Fitting a nanobody to a gamma-butyrobetaine hydroxylase-like domain

Exposed beta strands pose a mixed chemical problem: greasy side chains lie beside charged ones and backbone groups, so a binder must cover the nonpolar surface without leaving polar atoms buried and unpaired. Here the site belongs to a bacterial gamma-butyrobetaine hydroxylase-like N-terminal domain-containing protein, and the binder is a nanobody. Every structure and effect described comes from a model's prediction of the interface, with nothing measured.

Target sequence: MRPLDIQPIGNELAIKWEDGTESFISLEKLRRHCPCAGCKGEMDVMGNVYKAPDQPLNARAFQLLRIANVGSYAIQPVWADGHATGLYTFDYLRKVSQAD

Starting nanobody: DVQLQESGGGSVQAGGSLTLSCTASGLTSSNYNMGWYRQAPGKERELIATINSDGTPLYKDSVQGRFIITRDNTGDNTKSTVTLQMNRLKPEDTAVYYCNTFETYSDDETWGQGTRVTVSS

Predicted complex (target, then binder):
């Protein structure tokens, strides 16, 4: 499933999908579901998951400077706090949009 | 095709101010956004400020409160000028500054040639 258009509107990301459906994801929800290793933790060769202790996110962590396209399958948000390590596939965006 | 012309770079003492200007021409829509990037010696290019088509500015933490991006929304929709007012400059702001245009969901971008800013301690 591919998006036809993705626009930040207010504090939400609006996605128009190729099947005619639309999704709205708050920027806070989008950031809190960041899939990068720093946000989710990394697994070592022994199977242990290591994650640095969480720091409180400030308001700029939820301000979206830009969205970069990655190939034809993903986006990479660039946040005002300098975080830009999350690669959100279109399938993952749809999953996040449907999660409560 | 979109073309960008940057100006306003130069040398300044720490604590000083500079204003960068970027004029985009050949625009075919009103839906473009503009951004300022910088690249310090030995560093990767980083996005520091954006201004969307309606004039809403956003800033990276490192420049928030010191840099001001503004956009001329009163002109011809085939041409637009964006400025970056840089205040309380620090030696770490020394970099080549690039203006860029982009649409929100698109691979299409246009980059300026870069303008050097040097901040002496």

Numbering runs sequentially along each chain and follows no antibody scheme. The starting nanobody is the current lead until a variant improves on it, and each edit is made on the current lead and judged against it.

S106->T, in CDR3, makes binding much less likely, by the model. The serine forms a backbone hydrogen bond with target N69, whereas the variant has no reliable placement on the target. Threonine keeps the hydroxyl but branches close to the main chain, which may disturb the loop shape behind that bond.

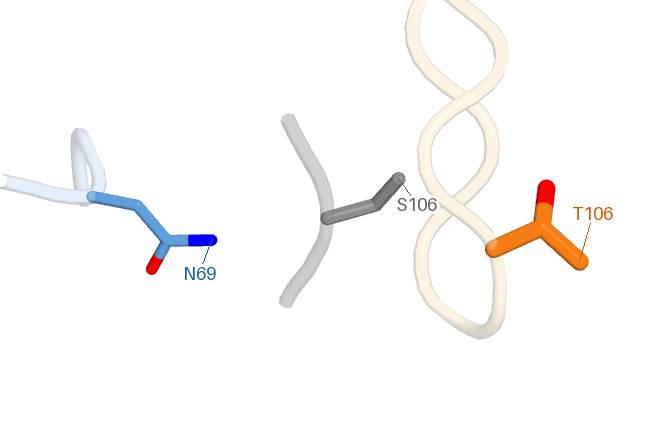
S106->T near target N69, overlaid on the earlier pose, with the old side chain gray, the new one orange and target residues blue. Throughout, dashed lines are the polar contacts of just the one model drawn; a bond that most other predictions lack is treated as absent in the text.

With T104->H, also in CDR3, the predicted chance of binding falls sharply. Threonine rests against target P8, and with histidine the model cannot settle on a complex. The larger ring may be hard to accommodate in the loop as it stands.

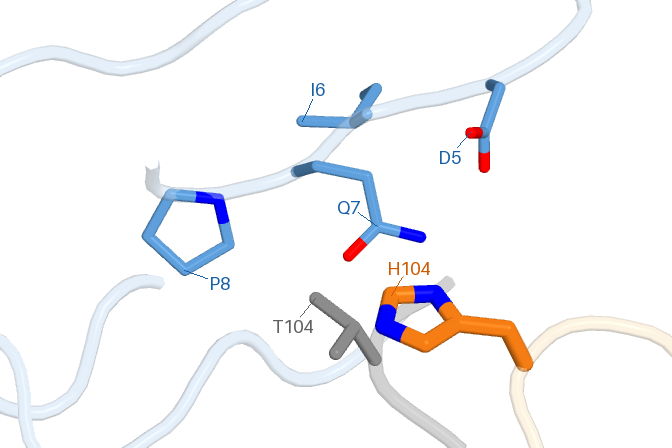
T104->H overlaid on the earlier pose, with target D5, I6, Q7 and P8.

The CDR2 edit Y59->L gives a variant that the model finds less likely to bind. Tyrosine only grazes target R60, L65 and A80, yet the docking becomes uncertain with leucine. Such light contacts do not explain the loss.

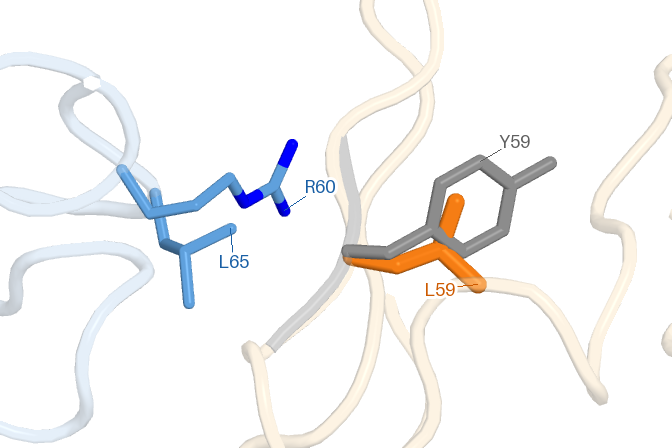
Y59->L with target R60 and L65.

Next door, L58->I lowers the modelled likelihood of binding. Leucine lies against target Q63 and L65, while the isoleucine variant finds no dependable arrangement. The two side chains are equal in size and similarly greasy, so the position of the branch probably matters.

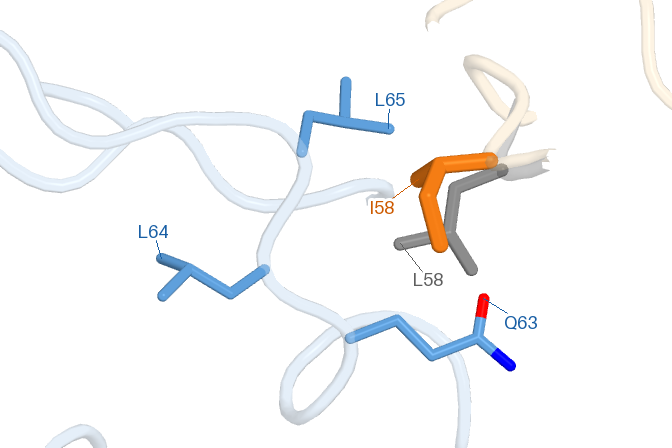
L58->I overlaid on the earlier pose, with target Q63, L64 and L65.

T50->I, in CDR2, leaves the nanobody about as likely to bind, by the model. Threonine touches target L65 and hydrogen bonds to its backbone. Isoleucine has no hydroxyl for that bond, and the nanobody docks differently, setting it against target L65, A80 and G82. New packing may offset the lost bond, but the edit is not kept.

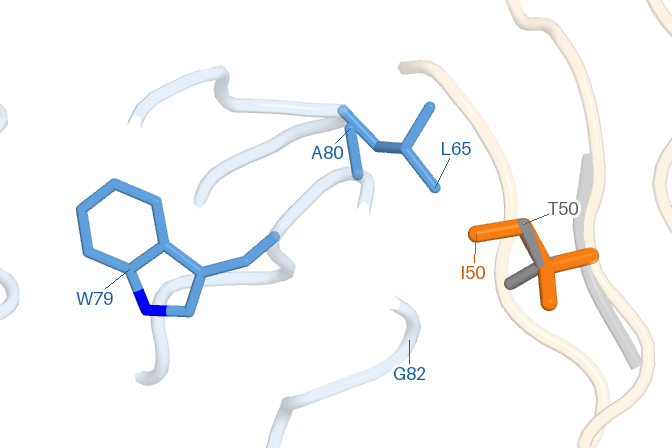
T50->I with target L65, W79, A80 and G82, the old binder overlaid on the new pose.

Y105->F, in CDR3, makes binding more likely in the prediction, and this variant becomes the current lead. Tyrosine sits among target P3, L4, D5, I6 and N69. Phenylalanine keeps those neighbors and also reaches target F90, while binder T104 gains contact with target I67. Removing the hydroxyl plausibly lets the ring settle better into a largely nonpolar patch.

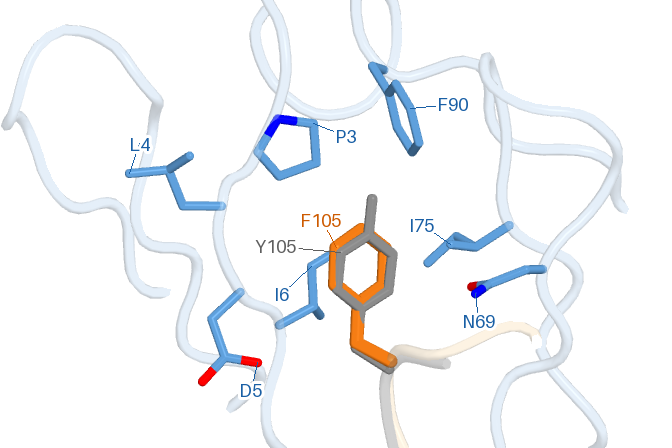
Y105->F among target P3, L4, D5, I6, N69, I75 and F90.

On this background, T104->H yields a nanobody far less likely to bind, by the model. Threonine now lies against target Q7 and I67, and replacing it leaves no trustworthy complex. Phenylalanine at binder position 105 is evidently not enough to make histidine fit.

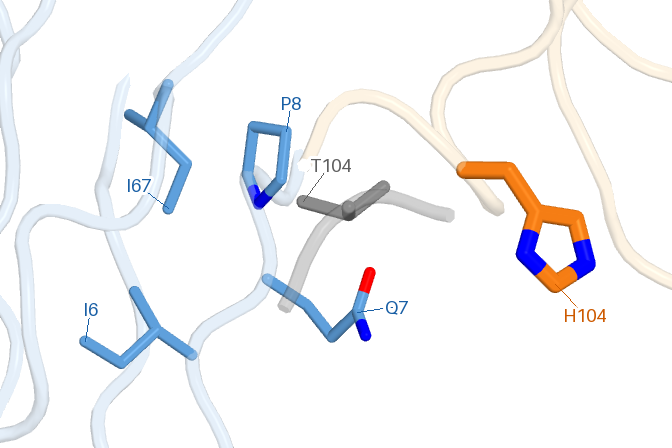
T104->H overlaid on the earlier pose, with target I6, Q7, P8 and I67.

The CDR3 edit E103->F raises the predicted likelihood of binding and is carried forward. Neither side chain holds a lasting contact with the target, and elsewhere binder D61 loses a hydrogen bond to target N58, so the contacts do not explain the gain. Exchanging a charge for an aromatic ring may act indirectly, through the shape of the loop.

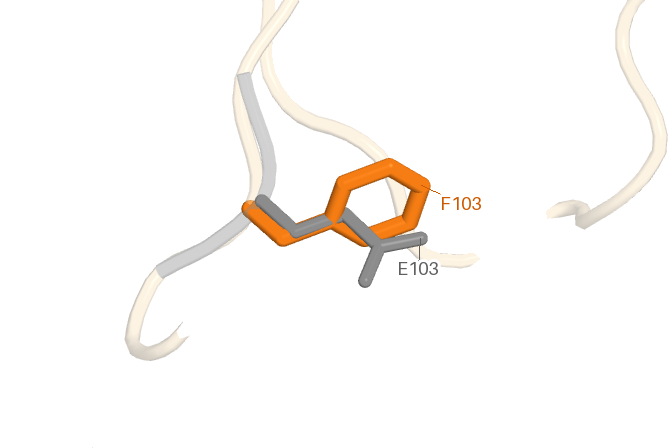
E103->F, with no target residue near enough to draw.

After E109->G, toward the end of CDR3, the model considers binding less likely. Glutamate forms a salt bridge with target R66, which glycine scarcely reaches. Binder Y37 also loses its hydrogen bond to that arginine, binder T50 its bond to the target L65 backbone, and binder L47 its contact with target V78. Binder L58, F103 and T104 gain contacts with target Q63, Q7 and D5, respectively, but these do not compensate. The salt bridge appears to help hold the wider interface in register.

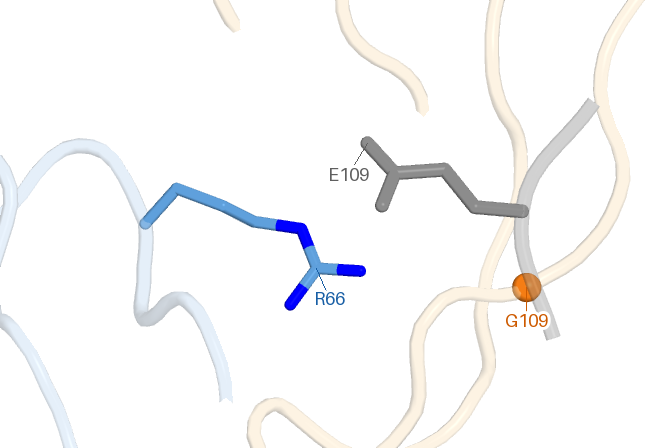
E109->G with target R66.

T104->H, now made between binder F103 and F105, gives a variant that is more likely to bind, by the model, and it becomes the current lead. Threonine hydrogen bonds to target Q7 and touches Q7, P8 and I67. Histidine gives up Q7, keeps P8 and I67, and adds target R66, while binder F105 gains target I75. This variant differs from the previous histidine variant only at position 103, so the edit's value depends on that neighbor. Perhaps F103 arranges the loop so that the ring has room.

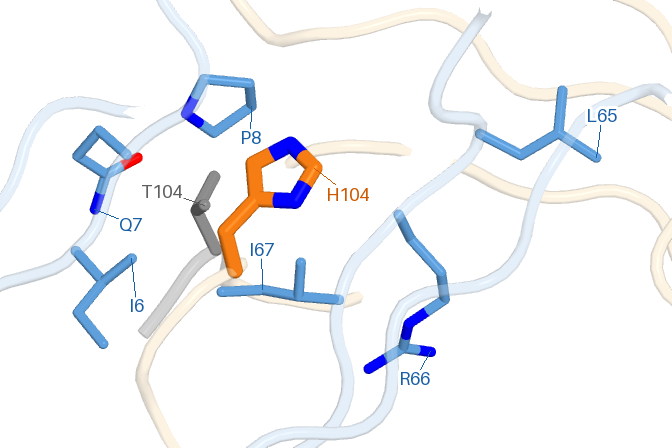
T104->H with target I6, Q7, P8, L65, R66 and I67.

F105->H cuts the modelled chance of binding severely. The CDR3 phenylalanine is surrounded by target P3, L4, D5, I6, N69, I75 and F90, and with histidine no convincing docking emerges. A smaller, polar ring probably pays too much for leaving water to enter this patch.

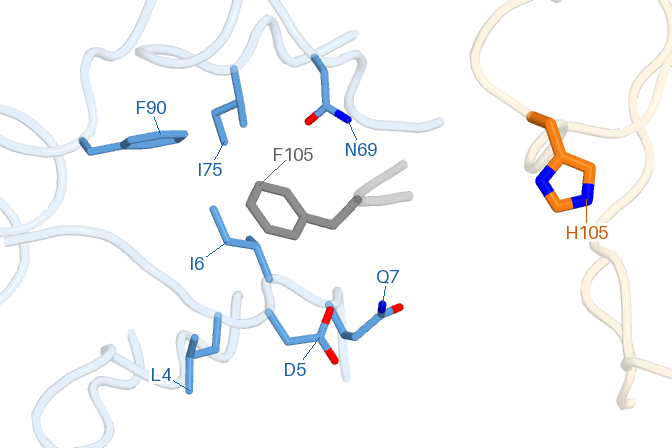
F105->H overlaid on the earlier pose, with target L4, D5, I6, Q7, N69, I75 and F90.

At the same position, F105->M is predicted to make binding far less likely. Of the ring's target neighbors, methionine retains only I6 and F90, and binder L47 loses target V78. Greasiness alone seems insufficient, since a thin, flexible chain does not cover what a flat ring does.

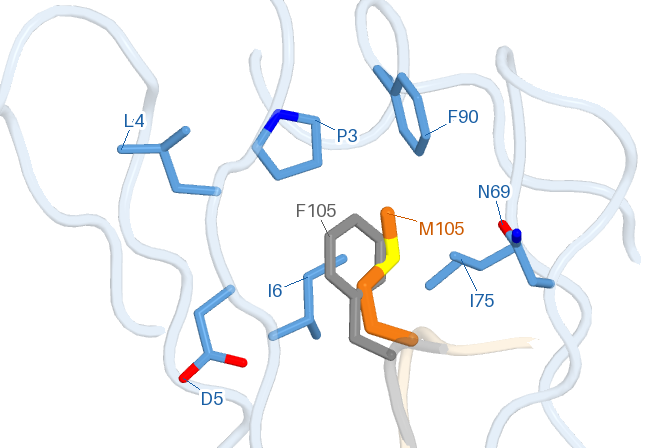
F105->M among target P3, L4, D5, I6, N69, I75 and F90.

For F103->Y, the predicted likelihood of binding is essentially unchanged. Either ring merely brushes target R66, and a new contact between binder D61 and target D81 brings no clear benefit. An added hydroxyl seems tolerable at this peripheral CDR3 position, and the current lead keeps phenylalanine.

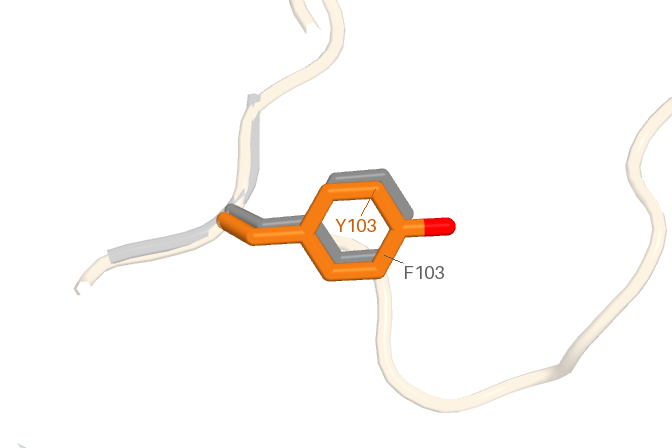
F103->Y, with no target residue near enough to draw.

F102->E, one residue earlier in CDR3, leaves the nanobody much less likely to bind, by the model. Phenylalanine lies against target R66. Glutamate could in principle pair with that arginine, yet the variant cannot be placed with any confidence. R66 already has a charged partner in binder E109, so a second acid nearby may bring repulsion while removing a useful packing surface.

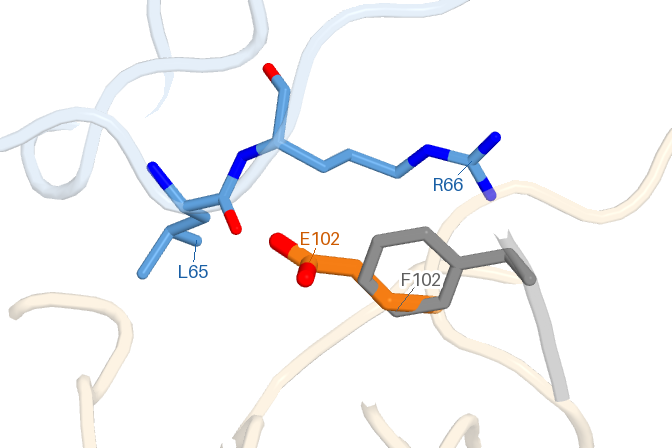
F102->E overlaid on the earlier pose, with target L65 and R66.

Back in CDR2, the Y59->M variant is about as likely to bind as the current lead, by the model, so tyrosine stays. Methionine skims target L65 and A80, dropping tyrosine's faint contact with R60. A ring is apparently unnecessary here. Flexible methionine may fit where branched leucine does not, although those edits are made on different backgrounds.

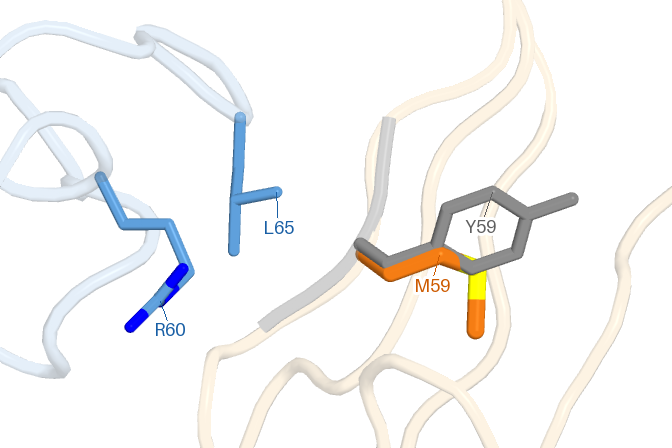
Y59->M with target R60 and L65.

H104->M makes no clear difference to the modelled chance of binding, and histidine remains in CDR3. Methionine keeps histidine's contacts with target P8, R66 and I67 and adds Q7. Elsewhere binder D61 gains target D81, but binder L47 loses target V78 and binder T50 loses its bond to the target L65 backbone. These gains and losses seem to cancel, suggesting that the position does not strictly need histidine's ring.

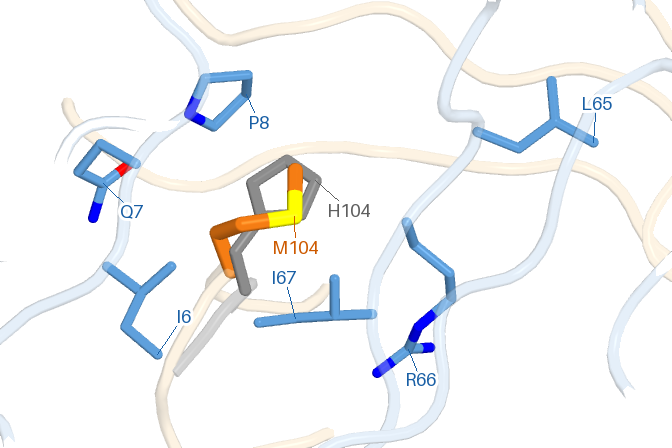
H104->M with target I6, Q7, P8, L65, R66 and I67.

With N100->Y, at the base of CDR3, binding becomes far less likely in the prediction. Asparagine hardly reaches target R66, whereas tyrosine both rests against it and hydrogen bonds to it. Binder H104, however, loses contact with target I67. The bulky ring may crowd an arginine that is already well surrounded, so that its new contacts cost more than they give.

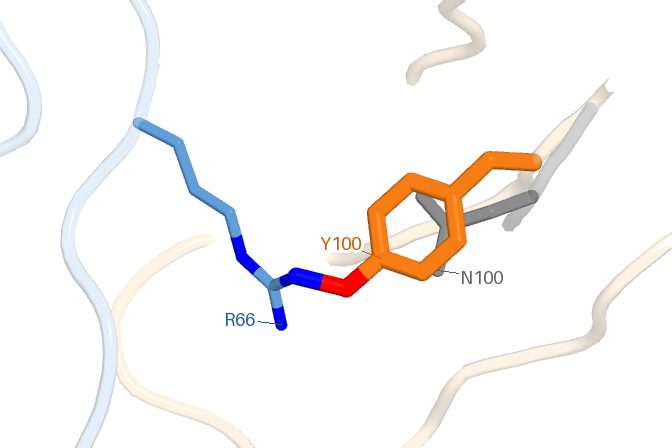
N100->Y with target R66.

The best design overall carries Y105->F, E103->F and T104->H. By the model it is far more likely to bind than the starting nanobody, though its interface is predicted with only moderate confidence.

Final nanobody: DVQLQESGGGSVQAGGSLTLSCTASGLTSSNYNMGWYRQAPGKERELIATINSDGTPLYKDSVQGRFIITRDNTGDNTKSTVTLQMNRLKPEDTAVYYCNTFFHFSDDETWGQGTRVTVSS

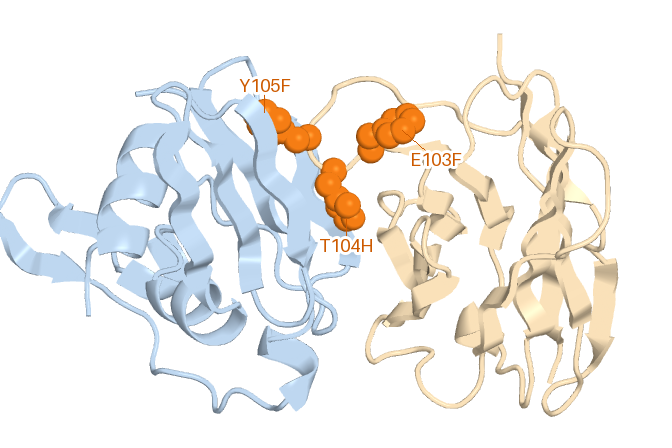
The whole final complex, with the target pale blue, the binder pale orange and the side chains that differ from the start as orange spheres.

Against this target, the predictions favor a flat, nonpolar ring at binder position 105, covering the patch around target I6, I75 and F90. Phenylalanine suits it better than tyrosine, and much better than histidine or methionine. They also favor phenylalanine or tyrosine at binder position 103, despite little direct contact. With F103 present, histidine or methionine at binder position 104 can lie against target P8, R66 and I67, whereas histidine beside E103 fares badly.

Target R66 appears best served by a mixed set of binder partners: E109 for charge, Y37 for a hydrogen bond, and L47, F102 and H104 for packing. Binder L47, T50 and L58 cover target L65, binder D61 and Q64 engage target R60, and binder S106 and D107 hydrogen bond to target N69, though several of these positions are untested. The predictions argue against removing the acid at binder position 109, adding one at 102, placing a bulky ring at 100, or introducing a branch next to the backbone at 58 or 106.